Side-chain edits in a nanobody designed against a NifU domain protein

The target was a NIF system FeS cluster assembly NifU C-terminal domain-containing protein from Campylobacterales, possibly a single domain of it.

Target sequence: MSETTTEKVDFDNMSVIQKINAVDKIIDEKIREFLHADGGDLDFIDLKETNGLTDIYISYVGACGSCASSGGTLTSIQRILNGQLETDNIRVYAV

Starting nanobody (VHH, 113 residues): QVQLVESGGGLVQPGRSLRLSCAASGYISRMSVMAWYRQAPGKQRELVASISSRGDTEYADSVKGRFTISRDNGKNTVYLQMNSLKPEDTAVYYCNVYNRDYWGQGTQVTVSS

Predicted starting complex, target first:
């Protein structure tokens, strides 16, 4: 069996620059499409590391008012990030 | 769409310096990581240096101590200061948002051998 492990993700051991890039890429590739369908968007505001957790701060942008007021949207974004990066240490906050 | 324009390349003797500039147009998110890559003829494009909006930097081992990446957050501009240039640094240099496909035309750096 050929091994194509160059895409294996080890988020918890990444440098801060690698973590920022990994999150930014998933936002662009997987999350913005979800928001664009409702006429909205987001801006990636900050990343903070605390005691093994990675806190992601976003701001909703555009015409999608329900995106900003919905806990379901934040929960969905958080679940996508954790799933794609194979970790459960990411928390997402709207600011 | 993001568009990137590289400049500052040229022909230089070994041991000399060059400073590359990258002007970005279009919207780039606050947290985007910017990077310089290079591609020599017949080789794969390789990451040279990266910089976060907060100023965190990482370098390829082959350029560590000789190259310095910097950015001007207010102008969407990224720089690469290349000191102690060697013939093996000969390549087309590209800037980009890290791991994105917004490739421009690049700028040629040739270190004469």
């Amino acid at each position: 069996m050929s091994e194509t492990t160059t895409e294996k993700v080890d988020f918890d051991n990444m440098s801060v620059i690698q973590k920022i890039n990994a999150v930014d890429k998933i936002i662009d590739e997987k999350i913005r499409e979800f928001l664009h369908a409702d006429g909205g968007d987001l801006d990636f505001i900050d990343l903070k590391e605390t005691n093994g957790l990675t806190d992601i701060y976003i701001s909703y942008v555009g015409a999608c008012g329900s995106c900003a007021s919905s806990g379901g949207t934040l929960t969905s974004i958080q679940r996508i990030l954790n799933g794609q990066l194979e970790t459960d240490n990411i928390r997402v906050y709207a600011v | 769409q993001v568009q990137l324009v590289e400049s500052g390349g040229g022909l230089v003797q070994p041991g000399r310096s060059l400073r590359l500039s990258c002007a970005a147009s279009g919207y780039i998110s606050r947290m985007s990581v910017m990077a310089w890559y290079r591609q020599a003829p017949g080789k794969q494009r390789e990451l040279v240096a990266s910089i976060s909006s907060r100023g965190d930097t990482e370098y390829a081992d082959s350029v560590k101590g000789r190259f310095t990446i910097s950015r001007d957050n207010g102008k969407n501009t990224v720089y690469l200061q290349m000191n102690s240039l060697k013939p093996e640094d000969t390549a087309v240099y590209y800037c980009n948002v890290y791991n994105r496909d917004y490739w421009g035309q690049g700028t040629q750096v040739t270190v004469s051998s």

The site on the target comprised a helical face (V16, I17, Q18, I20, N21, D24, K25, D28 and R32), the loop residue S15 and a strand running from D43 to L47. Numbering is sequential along each chain and follows no antibody scheme. All structures and outcomes were computed, and none was measured in an assay. Each mutant was made from, and compared with, the best design so far, here called the working design. Edits always refer to the binder.

S32->E changed a CDR1 serine that only grazed target D24. This mutant was predicted to grip the target worse, and no reliable bound structure emerged. A carboxylate so close to D24 may have been repelled.

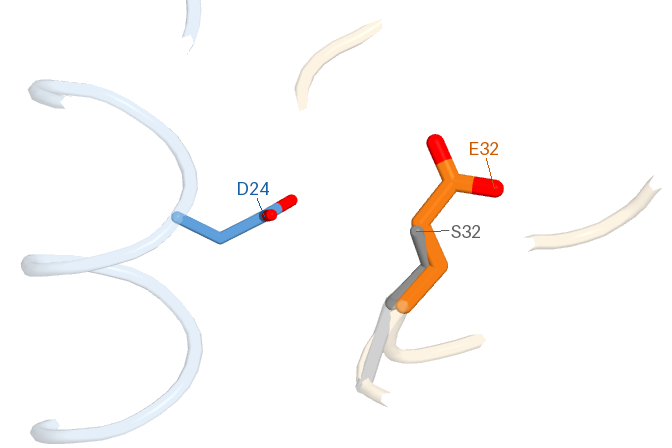
S32->E beside target D24, with the old side chain in gray, the new one in orange and the target in blue. Here and below, any dashes link polar atoms that lie close in one sampled model; some don't hold up in repeat predictions, and the text doesn't count them.

E58->N replaced a CDR2 glutamate that hydrogen-bonded to target S15 and packed against target I17. Predicted affinity fell, and the binder could not be placed with confidence. Asparagine is shorter and neutral, so it probably lacked the reach or the charge to engage S15 at the start of the helix.

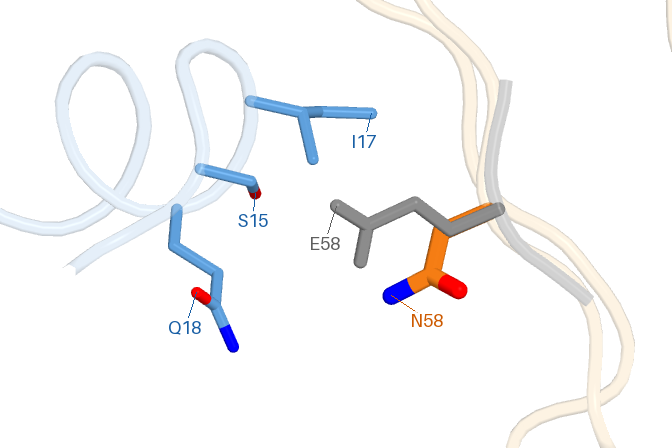
E58->N with target S15, I17 and Q18.

S52->T + E58->R + N99->H altered the same glutamate and two marginal residues: S52 brushed target I17 and I20, and N99 brushed target N21 and K25. Under these edits, predicted binding was far worse, with no dependable pose. Charge reversal at position 58 was a plausible cause, though its share could not be separated.

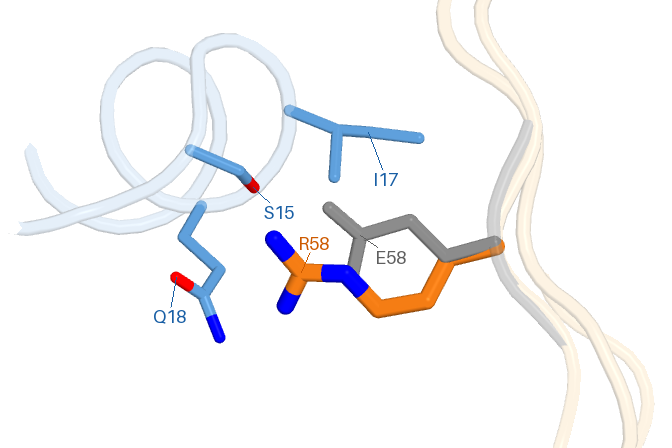
E58->R laid onto the earlier pose, with target S15, I17 and Q18.

V33->F + S50->F + Y98->Q acted along the helix. V33 packed on target I17, I20 and N21, S50 lightly touched I17, and Y98 rested on N21. With all three included, the binder was expected to fall far short of the working design. Its placement was uncertain. Two new rings may have crowded I17, but no single edit could be blamed.

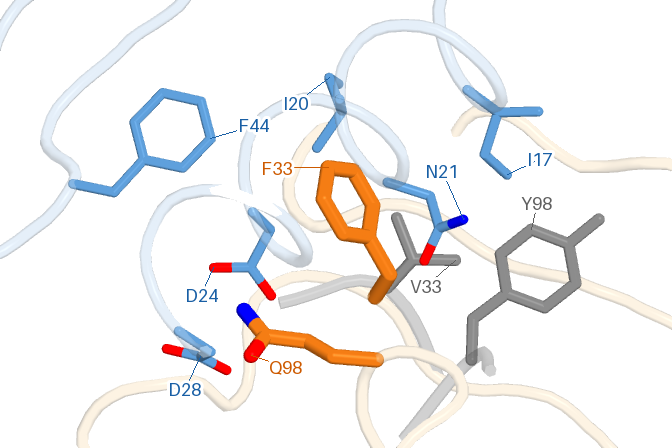
V33->F and Y98->Q laid onto the earlier pose, with target residues including I17, I20 and N21.

S32->A + D56->A + R100->I removed polar groups from all three CDRs. S32 grazed target D24, D56 lay against target V16, and R100 formed salt bridges with target D24 and D28 while packing on K25. The computed result was a large setback, without a credible complex. Isoleucine cannot pair with aspartates, which offered a likely explanation, although the alanines may have contributed.

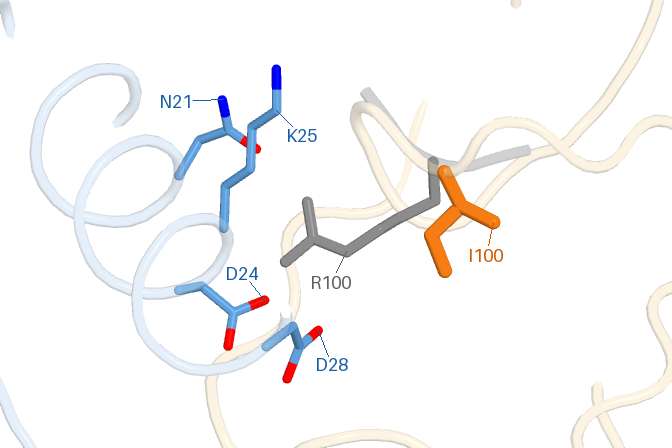
R100->I laid onto the earlier pose, with target N21, D24, K25 and D28.

Y27->F + R30->N + Y98->A changed two CDR1 residues and one in CDR3. Y27 skimmed target D43, R30 skimmed target D43, F44 and I45, and Y98 packed on target N21. This mutant was predicted to grip the target better and became the working design. F27 made no persistent contact, N30 remained loosely against the strand, and A98 only just reached N21, while binder N99 now packed on target K25. Removing the ring at 98 may have let CDR3 settle against the helix, but the three edits shared the credit.

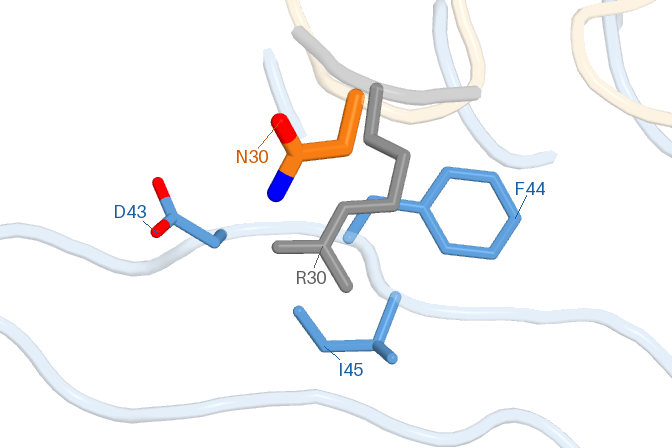
R30->N with target D43, F44 and I45.

S52->Y enlarged a CDR2 serine that by now packed on target I17. Predicted affinity dropped sharply, and no trustworthy pose was found. The space beside I17 was probably too small for a ring.

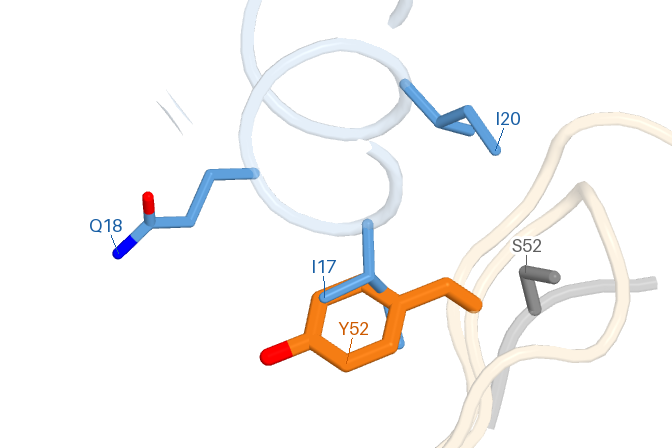
S52->Y laid onto the earlier pose, with target I17, Q18 and I20.

E58->K put a positive charge in place of the glutamate contacting target S15 and I17. Under this edit, modelled binding was far worse and the complex was poorly defined. Lysine has length but cannot accept a hydrogen bond through its side chain, which suggested that the carboxylate itself mattered.

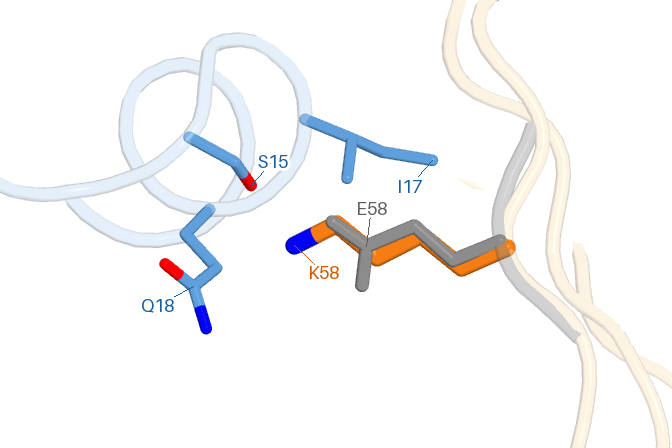
E58->K laid onto the earlier pose, with target S15, I17 and Q18.

S29->G + I51->L + R54->E involved both the helix and the strand. S29 hydrogen-bonded to target D24, I51 was barely in contact with target I17, and R54 formed a salt bridge with target D46 and a hydrogen bond to the backbone of target L47. Carrying these edits, the binder was predicted to trail the working design badly, and it had no well-defined position. Glutamate would face a like charge at D46, and glycine lacks the serine hydroxyl, so either or both could have been responsible.

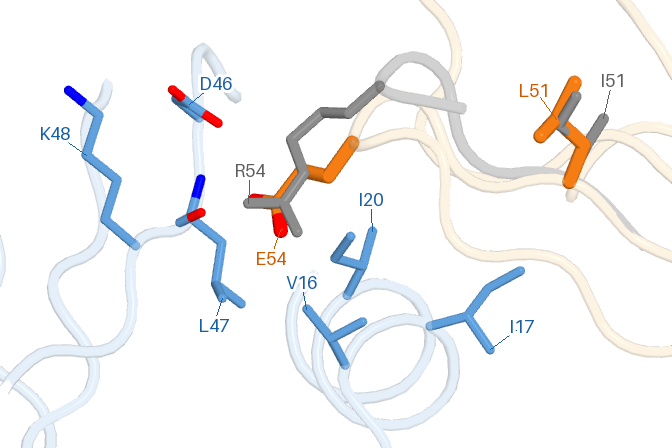
R54->E and I51->L laid onto the earlier pose, with target residues including I17, D46 and L47.

S52->Q substituted a longer, flexible side chain for the serine against target I17. In the prediction this was a setback. Q52 found no stable partner and the binder shifted, losing its S29 hydrogen bond to target D24, its V33 packing on target N21 and its R54 hydrogen bond to the target L47 backbone. As with tyrosine, extra bulk seemed not to fit.

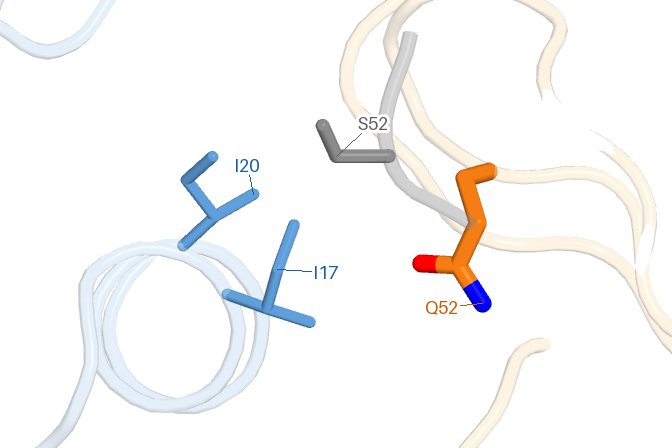
S52->Q with target I17 and I20.

M31->F changed the CDR1 methionine that packed between helix and strand, on target I20, F44, I45 and D46. The mutant was predicted to hold the target less well, and its pose was unreliable. Both residues are hydrophobic, but a rigid ring presumably could not follow the groove as a flexible chain did.

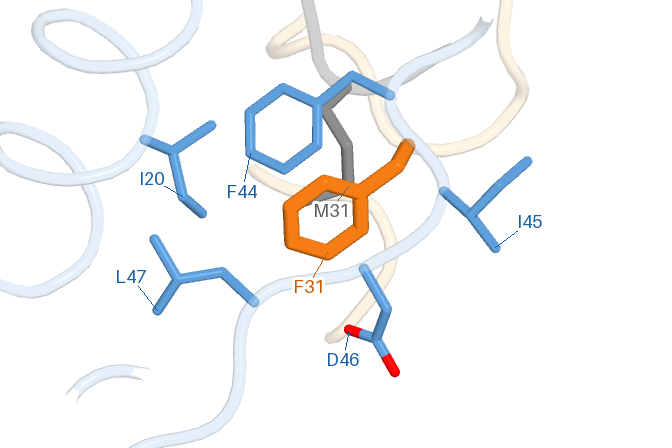
M31->F with target I20, F44, I45, D46 and L47.

N30->R restored the original residue where asparagine lightly touched target D43, F44 and I45. Predicted affinity stayed about where it was, and N30 was kept. The arginine formed a salt bridge with D43 and packed on I45, but an exposed ion pair may gain little in competition with water. This reversal implied that the earlier improvement came mainly from Y27->F, Y98->A or both.

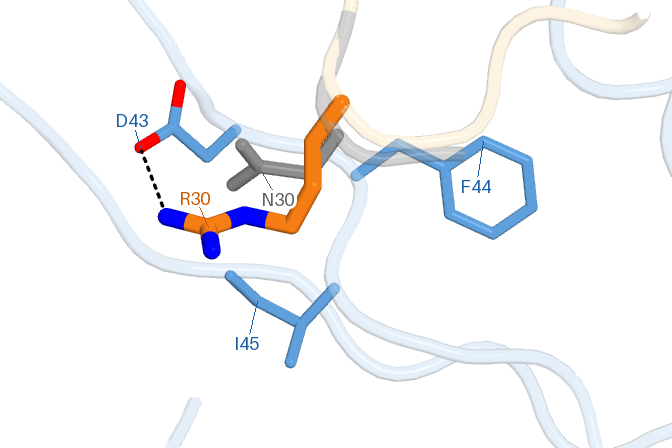
N30->R with target D43, F44 and I45.

S50->L placed a hydrophobic side chain where serine just reached target I17. Under this edit, predicted binding was better, and the mutant became the working design. L50 itself still touched I17 only lightly, while binder R100 regained its packing on target K25. A nonpolar neighbour should suit I17, but the contacts did not fully explain the gain.

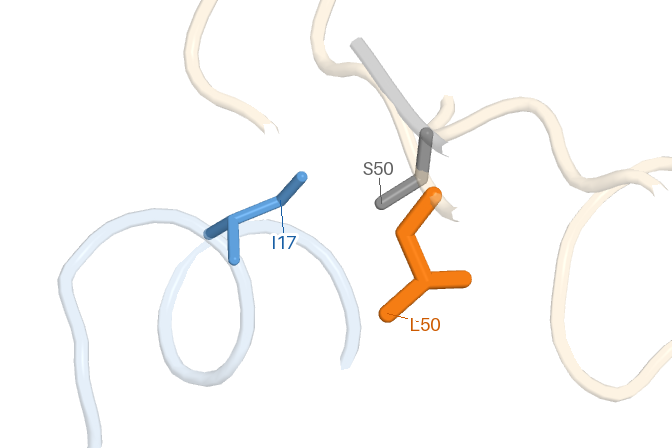
S50->L with target I17.

E58->Y exchanged the glutamate at target S15 and I17 for an aromatic residue. With it, the binder was expected to perform far below the working design, and no convincing pose was obtained. Neutral, basic and aromatic replacements had now all fared worse, consistent with a need for the glutamate's charge and reach.

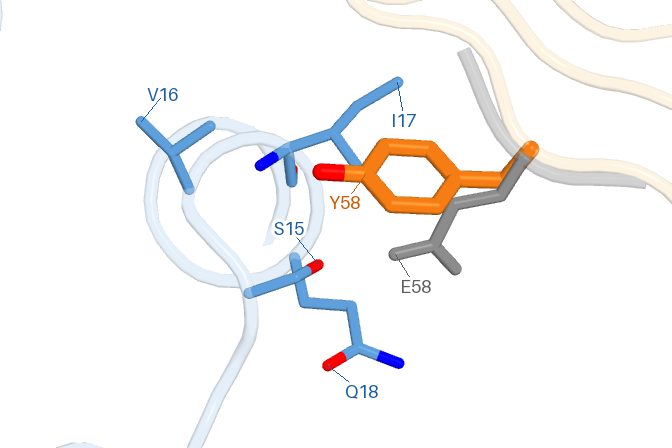
E58->Y laid onto the earlier pose, with target S15, V16, I17 and Q18.

N99->D added a negative charge to a CDR3 residue that packed on target K25. The computed outcome was an improvement, and the edit was carried forward. D99 hydrogen-bonded to target N21 and, through its backbone, to K25. Aspartate keeps the shape of asparagine while being a stronger acceptor, and the nearby lysine may have favored its charge, although no salt bridge was seen.

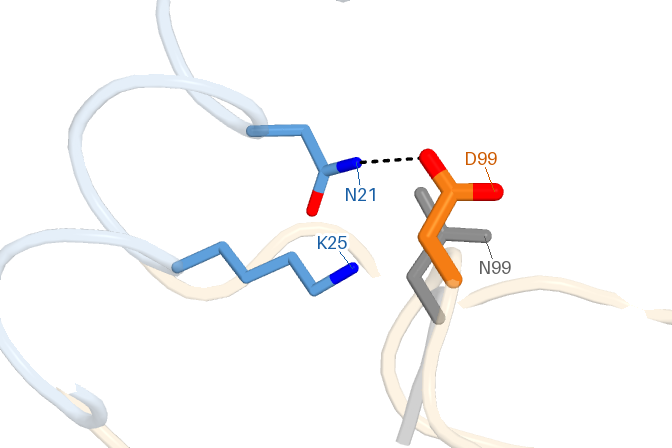
N99->D with target N21 and K25.

S32->A + L50->F + T57->R changed S32, which grazed target D24, L50, which now packed on target I17, and T57, which grazed I17. This mutant was predicted to grip the target far worse and gave no dependable structure. Phenylalanine at 50 may have been too bulky, but both it and S32->A had appeared only in combinations, so the cause remained open.

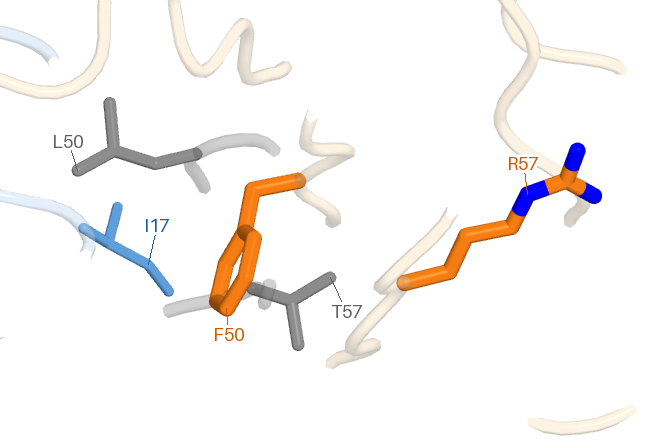
L50->F and T57->R with target I17.

The best design overall was therefore the N99->D mutant, which carried Y27->F + R30->N + S50->L + Y98->A + N99->D. It was predicted to bind far better than the starting nanobody, with a confidently modelled interface. In that model, binder F27 packed on target R32, and binder N30 hydrogen-bonded to the backbone of target F44.

Final sequence: QVQLVESGGGLVQPGRSLRLSCAASGFISNMSVMAWYRQAPGKQRELVALISSRGDTEYADSVKGRFTISRDNGKNTVYLQMNSLKPEDTAVYYCNVADRDYWGQGTQVTVSS

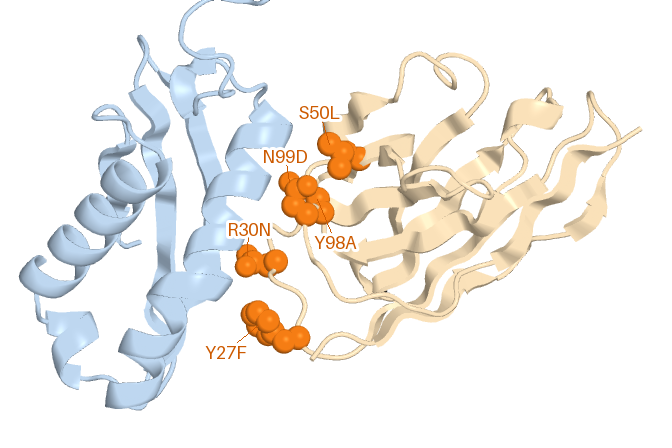
The final complex, with the target in pale blue, the binder in pale orange and the side chains that differ from the start as orange spheres.

For this target, the predictions favored a closely fitted hydrophobic center surrounded by matched polar groups. Target I17 and I20 and the adjoining strand were best covered by a flexible methionine at binder position 31, valine at 33, leucine at 50 and a small serine at 52. Around them, the favored binder residues were E58 at target S15, R54 at target D46 and L47, S29 at target D24, R100 at target D24 and D28, and D99 at target N21 and K25. Support for S29, V33, R54 and R100 rested on contacts and combined edits only, and position 30 accepted asparagine or arginine about equally. The predictions argued against replacing E58, enlarging S52, putting a ring at 31 or adding an acid at 32 beside target D24, and less directly against rings at 33 and 50.